# Side-chain changes in a nanobody designed against a BrnT family toxin

The surface covered by this nanobody lies on a bacterial BrnT family toxin and spans a short helix, several β-strands and their adjoining loops. It mixes aliphatic and aromatic side chains with polar groups and exposed backbone. All complexes described here are models, and every binding outcome is a prediction drawn from them rather than a measurement.

Target: MYDWDDAKREWTLETRGLDFADMDRFDWESALVANDGRADYGEVRFVAIGLLDGETCVVCYTHRGAGIRIISLRKASRKERNLYHGT

Starting nanobody: QVQLQESGGGLVQAGGSLRLSCAASERSSRIKAVGWFRQAPGREREFLAQIGLVLGATYYAESVKDRTTISRDNAKNTVYLEMNNLNADDTGIYFCAAARAVPGIAESFYQYWGQGTQVTVSS

Predicted structure:
Amino acid sequence: MYDWDDAKREWTLETRGLDFADMDRFDWESALVANDGRADYGEVRFVAIGLLDGETCVVCYTHRGAGIRIISLRKASRKERNLYHGT
Amino acid sequence: QVQLQESGGGLVQAGGSLRLSCAASERSSRIKAVGWFRQAPGREREFLAQIGLVLGATYYAESVKDRTTISRDNAKNTVYLEMNNLNADDTGIYFCAAARAVPGIAESFYQYWGQGTQVTVSS
């Protein structure tokens, strides 16, 4: 269901302590999802704010067939956490 | 329980347009996305478009993206599908469906389905 660039996964784990492989525990049902306005690179990208193991995180993803390609994963900023919890 | 009702189907001439509506029986906070699918006779249902109900994220199947628009009116609990430049291959039963999360586009991610509306494109 998920795939990713292995180098980006390793970088994200090393620099942010977040692992793309943990996305099977992301709470999609409570997530807020928007189109990523930077999608002029020949693919449609999405940004989701949601919970991963109780932490509010932001994931950028795209569709690959019926599956999801994870592009980036980070902790939410204070403003993004406020947006998420205020809805 | 959420019930979905499609409308707007019928006979359309080739080169014409359709506008379908998907009305929900009630607003539910558990429904996060509405998608449109279609099924030609003897074929599997295919995904056409999806819209998120909170922030309005949209995604379109590649085969129809250049002539299709999905939109919503949350006050009416209604989602619309517009498709232009129809041809005979667009004939089929069109379904709306609702999901509890946005990122899935496979039909297995949709928990609630309408009964479908027939669209027939004449040459």

Residues are numbered sequentially along each chain, not by an antibody scheme. Each trial alters the baseline, meaning the best design so far, and is compared with it. Changes are always to the binder and are carried forward only where stated.

## The Leu32–Ala34 strand and the Ala66 loop of the target

Trial 1 makes the CDR2 change Leu55→Arg. The leucine rests against target Leu32, Val33 and Ala34. The predicted effect is strongly negative. The variant has no reliable placement on the target, so its contacts cannot be read, but a long, charged side chain is probably a poor match for this nonpolar stretch.

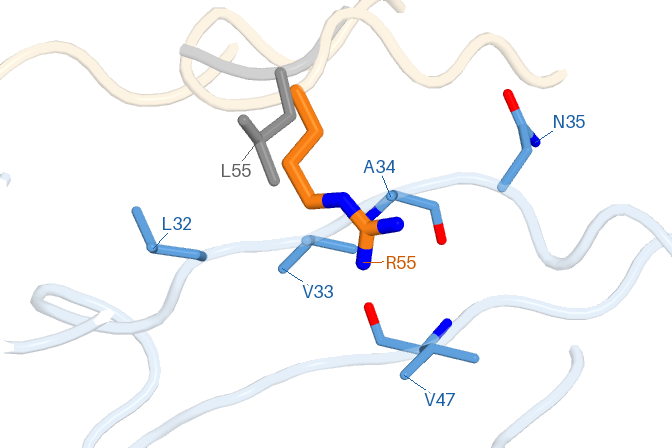
Leu55→Arg, laid onto the earlier design's pose beside target Leu32, Val33 and Ala34, with the old side chain gray, the new one orange and target residues blue. The close-ups each come from a single predicted structure, whose polar contacts are dashed; the text counts only contacts that most of the models share.

Trial 2 tests Ala106→Ser in CDR3, where the alanine only grazes target Ala66. The predicted effect is neutral. Serine makes no lasting contact with the target, suggesting that little depends on the difference between these small residues at the rim.

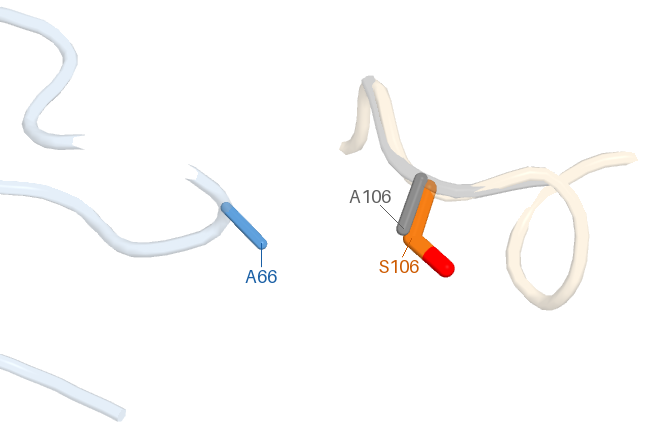
Ala106→Ser near target Ala66.

## The Trp28 patch and the neighboring strands

Trial 3 introduces Pro103→Leu in CDR3. The proline lies against target Trp28, Tyr61 and Ile68. Here the predicted effect is positive, and Leu103 enters the baseline. Leucine keeps Trp28 and Ile68 and reaches Met1, although Tyr61 drops out of its contacts in this model. A longer, more flexible hydrophobic side chain plausibly covers the patch better than the compact proline ring.

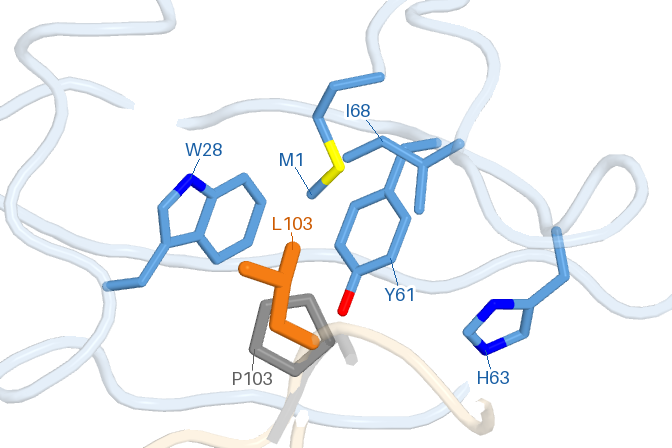
Pro103→Leu among target Met1, Trp28, Tyr61 and Ile68.

Trial 4 makes Leu55→Gly, at a leucine that now contacts target Leu32 and Val33. The predicted effect is sharply negative, and the model finds no dependable binding arrangement. Glycine removes the side chain altogether, which likely uncovers the strand and may also loosen CDR2.

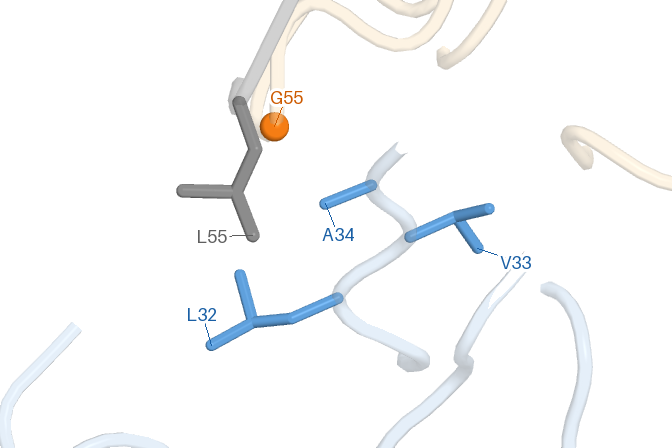
Leu55→Gly beside target Leu32, Val33 and Ala34.

Trial 5 turns to Val102→Thr in CDR3. The valine touches target Val33, and its backbone forms a hydrogen bond with target Tyr61. In the prediction, the effect is negligible. Threonine retains the Val33 contact without the hydrogen bond, and its similar size and shape may be enough to stand in for valine.

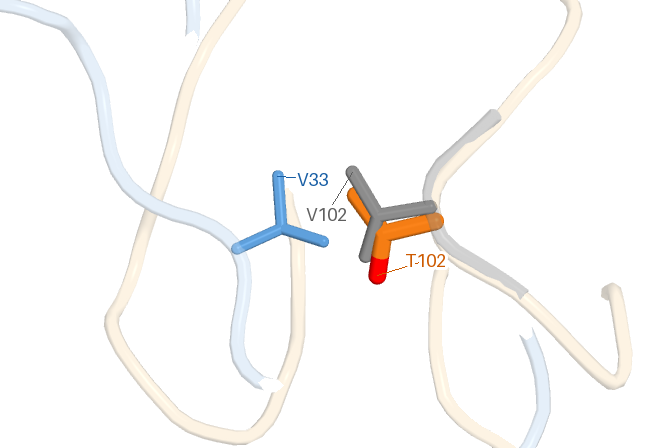
Val102→Thr next to target Val33.

Trial 6 tries Val102→Ile, replacing the same valine with its Val33 contact and backbone bond to Tyr61. This change has a negative predicted effect. Isoleucine preserves both interactions, so the contacts do not explain the decline. Its extra carbon finds no new partner on the target.

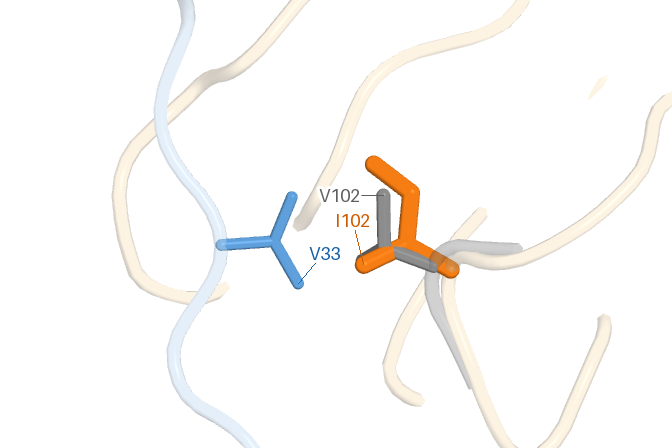
Val102→Ile next to target Val33.

## The target strands facing CDR2

Trial 7 makes Thr58→Gly, at a CDR2 residue whose backbone is hydrogen-bonded to target Asn35. A large negative effect is predicted, with no trustworthy model of the complex. Glycine could in principle form the same bond, but its flexibility may leave the backbone less well held in the required shape.

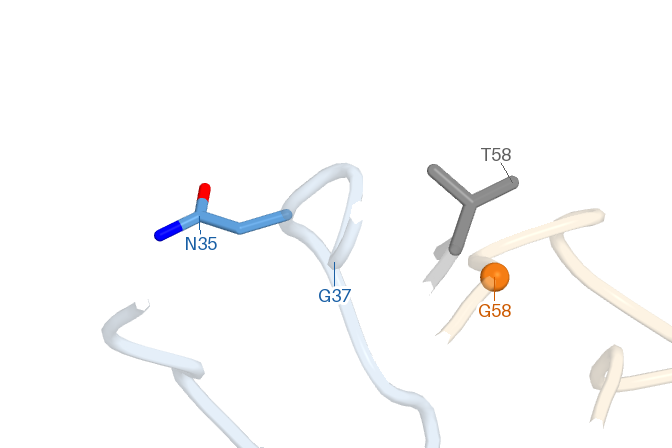
Thr58→Gly near target Asn35 and Gly37.

Trial 8 combines Leu55→Val/Ala57→Val/Leu103→Phe. In the baseline, Leu55 meets target Leu32 and Val33, Ala57 meets Val33, Ala34 and Phe46, and Leu103 meets Met1, Trp28 and Ile68. Together the changes have a strongly negative predicted effect, and the binder's position becomes uncertain. All the replacements are hydrophobic, which points to shape as the problem, though no single change can be blamed.

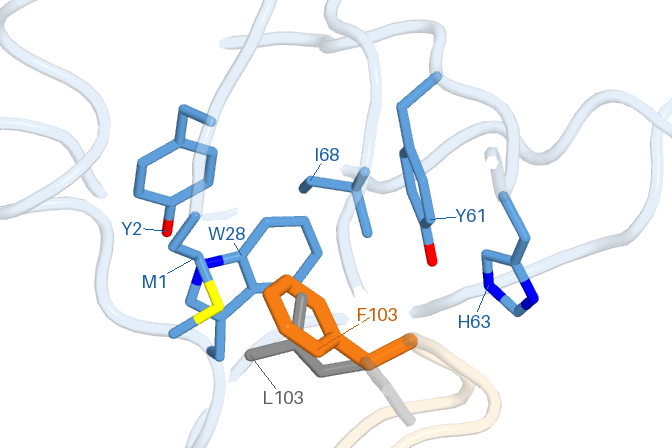
Leu103→Phe, one of this trial's changes, near target Met1, Trp28, Tyr61 and Ile68.

Trial 9 tests Leu55→Ala, shortening the side chain that covers target Leu32 and Val33. The predicted effect is negative by a wide margin. Alanine only brushes Val33 and Ala34 and no longer reaches Leu32. A methyl group appears too small to supply the hydrophobic contact that leucine provides.

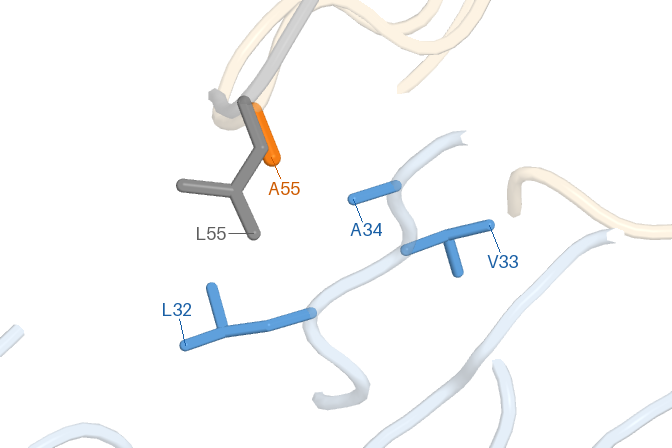
Leu55→Ala beside target Leu32, Val33 and Ala34.

Trial 10 makes Tyr59→Glu in CDR2, where the tyrosine lies across target Val44, Phe46 and His63. Its predicted effect is negative. Glutamate keeps Phe46 and His63, and hydrogen-bonds to the latter, but loses Val44. Elsewhere, the backbone of binder Leu103 gains a hydrogen bond to His63, and binder Ala106 settles against target Ala66. These additions apparently fail to repay the exchange of a broad aromatic ring for a charge on a largely nonpolar patch.

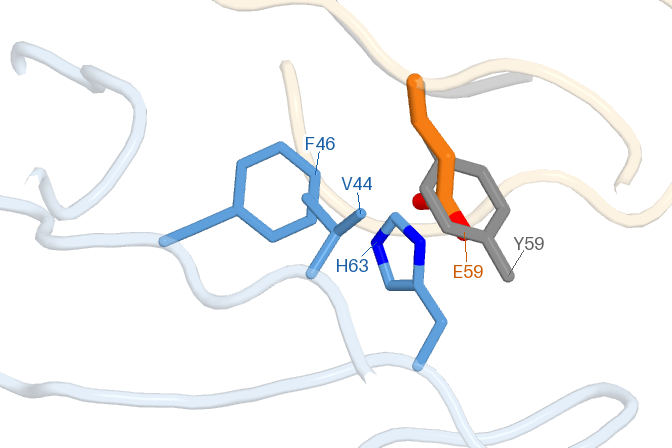
Tyr59→Glu facing target Val44, Phe46 and His63.

Trial 11 replaces the leucine over target Leu32 and Val33 with its isomer, Leu55→Ile. The predicted effect is strongly negative, and no convincing complex emerges. Because size and hydrophobicity are essentially preserved, shape seems to matter as well. Isoleucine branches closer to the backbone, which may disturb either the fit or the loop conformation.

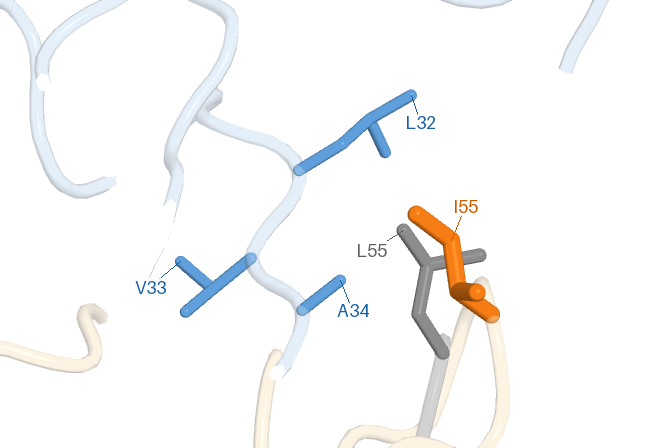
Leu55→Ile beside target Leu32, Val33 and Ala34.

## The Phe46 face and the His63–Ile68 segment of the target

Trial 12 introduces Val102→Phe, at the valine that contacts target Val33 and bonds through its backbone to Tyr61. A positive effect is predicted, and Phe102 joins Leu103 in the baseline. Phenylalanine keeps both interactions and extends to target Phe46, while binder Ala57 loses its own contact with that residue. The gain probably comes from the meeting of the aromatic rings, at a distance that valine, threonine and isoleucine do not span.

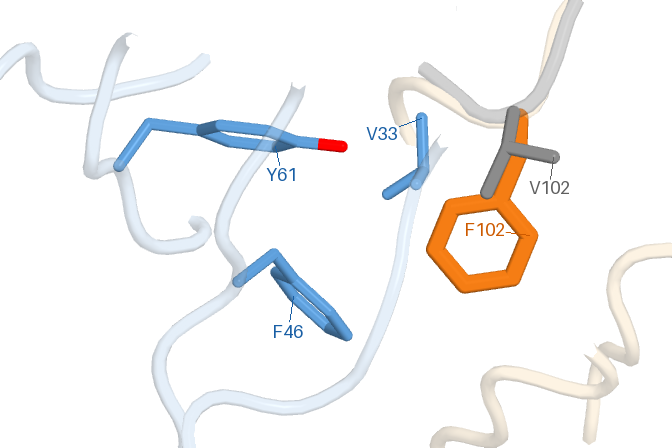
Val102→Phe with target Val33, Phe46 and Tyr61.

Trial 13 applies Ala106→Ser to this baseline, in which the alanine still skims target Ala66. The predicted effect is again neutral. Serine makes a similarly faint contact, consistent with a peripheral site that gains nothing from a hydroxyl group.

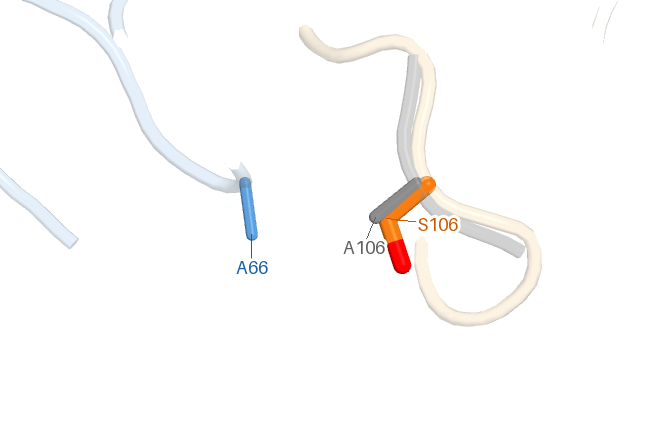
Ala106→Ser beside target Ala66.

Trial 14 makes Tyr59→Lys, replacing the ring that spans target Val44, Phe46 and His63. The effect is predicted to be negative. Lysine touches the same residues, so the identity of its partners does not explain the result. Taken with the glutamate trial, it suggests that this patch prefers a flat, uncharged ring to a flexible side chain of either charge.

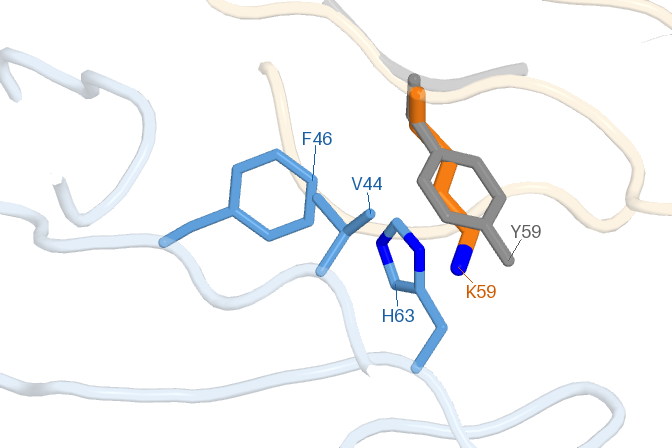
Tyr59→Lys facing target Val44, Phe46 and His63.

Trial 15 combines Thr58→Tyr/Leu103→Ile/Ser108→Lys. Beforehand, the Thr58 backbone bonds to target Asn35, Leu103 contacts target Met1, Trp28, Tyr61 and Ile68, and Ser108 in CDR3 has no persistent partner. The joint predicted effect is positive, and the whole set is carried forward. Tyr58 preserves the backbone bond and also leans against Asn35. Ile103 retains Met1, Trp28 and Ile68 but not Tyr61, and Lys108 lightly touches target Met1 and Ala66. Broader coverage of the interface edges may help, but no variant separates the contributions.

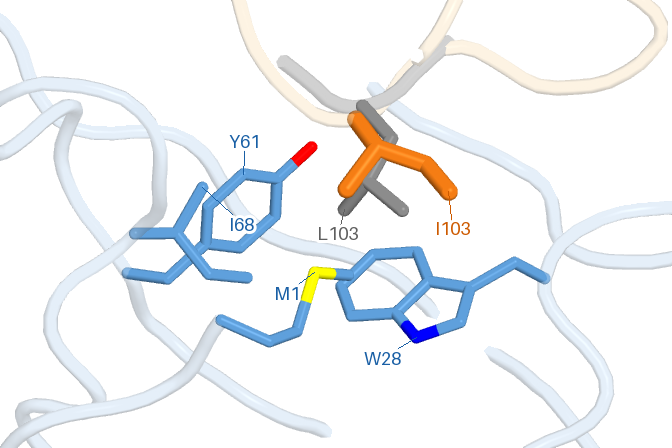
Leu103→Ile, one of this trial's changes, among target Met1, Trp28, Tyr61 and Ile68.

Trial 16 makes Gln50→Ser/Ile103→Trp/Ala106→Trp. Gln50 in CDR2 hydrogen-bonds to target His63, Ile103 sits against target Met1, Trp28 and Ile68, and Ala106 now rests on target Ala66. The predicted effect is heavily negative. Ser50 has no stable target contact, whereas Trp103 keeps the partners of isoleucine. Trp106 spreads over target Met1, Ala66 and Gly67 and bonds to the Ala66 backbone. The lost His63 bond or crowding by the bulky rings could be responsible, and the trial cannot distinguish them.

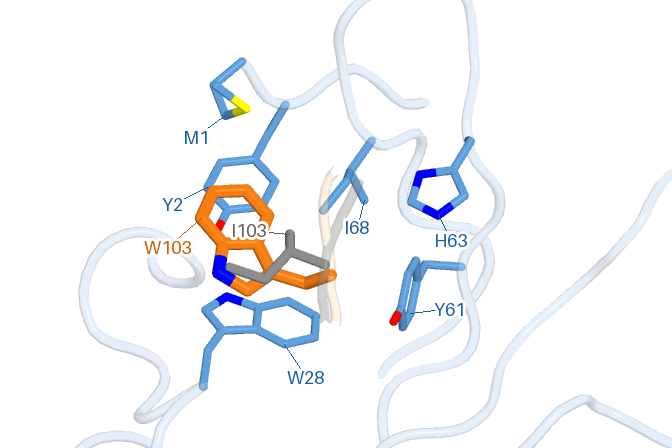
Ile103→Trp, one of this trial's changes, near target Met1, Trp28, Tyr61 and Ile68.

## The interface as a whole

The best design overall comes from trial 15 and differs from the start by Thr58→Tyr/Val102→Phe/Pro103→Ile/Ser108→Lys. It is predicted to bind far better than the starting nanobody, and its interface is modeled with confidence.

Final nanobody: QVQLQESGGGLVQAGGSLRLSCAASERSSRIKAVGWFRQAPGREREFLAQIGLVLGAYYYAESVKDRTTISRDNAKNTVYLEMNNLNADDTGIYFCAAARAFIGIAEKFYQYWGQGTQVTVSS

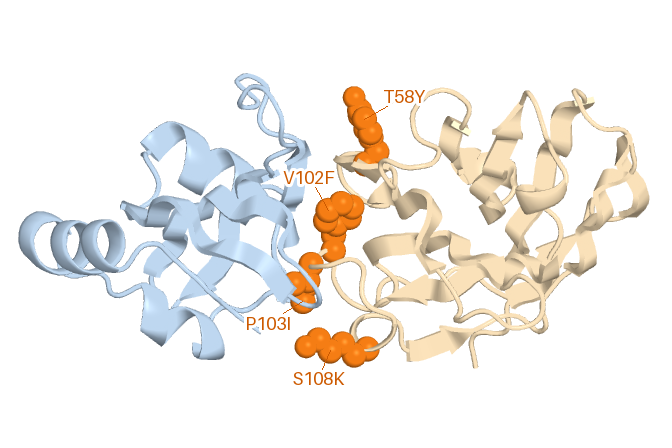
The final complex, with the target pale blue, the binder pale orange and the side chains that differ from the start shown as orange spheres.

The predictions favor a binder that covers this target's nonpolar patches with closely fitted side chains. In CDR2, that means leucine at 55 over target Leu32 and Val33, and tyrosine at 59 across target Val44, Phe46 and His63. Position 58 supplies a backbone bond to target Asn35 and accommodates threonine or tyrosine. In CDR3, the predictions favor phenylalanine at 102, bridging target Val33 and Phe46, and a medium aliphatic residue, leucine or isoleucine, at 103 against target Met1, Trp28 and Ile68. Position 106 accepts alanine or serine.

Other contacts are present but untested in isolation. Binder Lys32, Arg100 and Ala101 gather around target Glu29, binder Gln50 and Ile105 meet target His63, and binder Ala57 lies against target Val33 and Ala34.

The predictions argue against shrinking, charging or β-branching position 55, and against glycine at 58, either charge at 59 and isoleucine at 102. Aromatic residues at 103 and tryptophan at 106 warrant caution, although they appear only in combined changes. On this surface, the models favor the right shape at each position over added bulk or added contacts alone.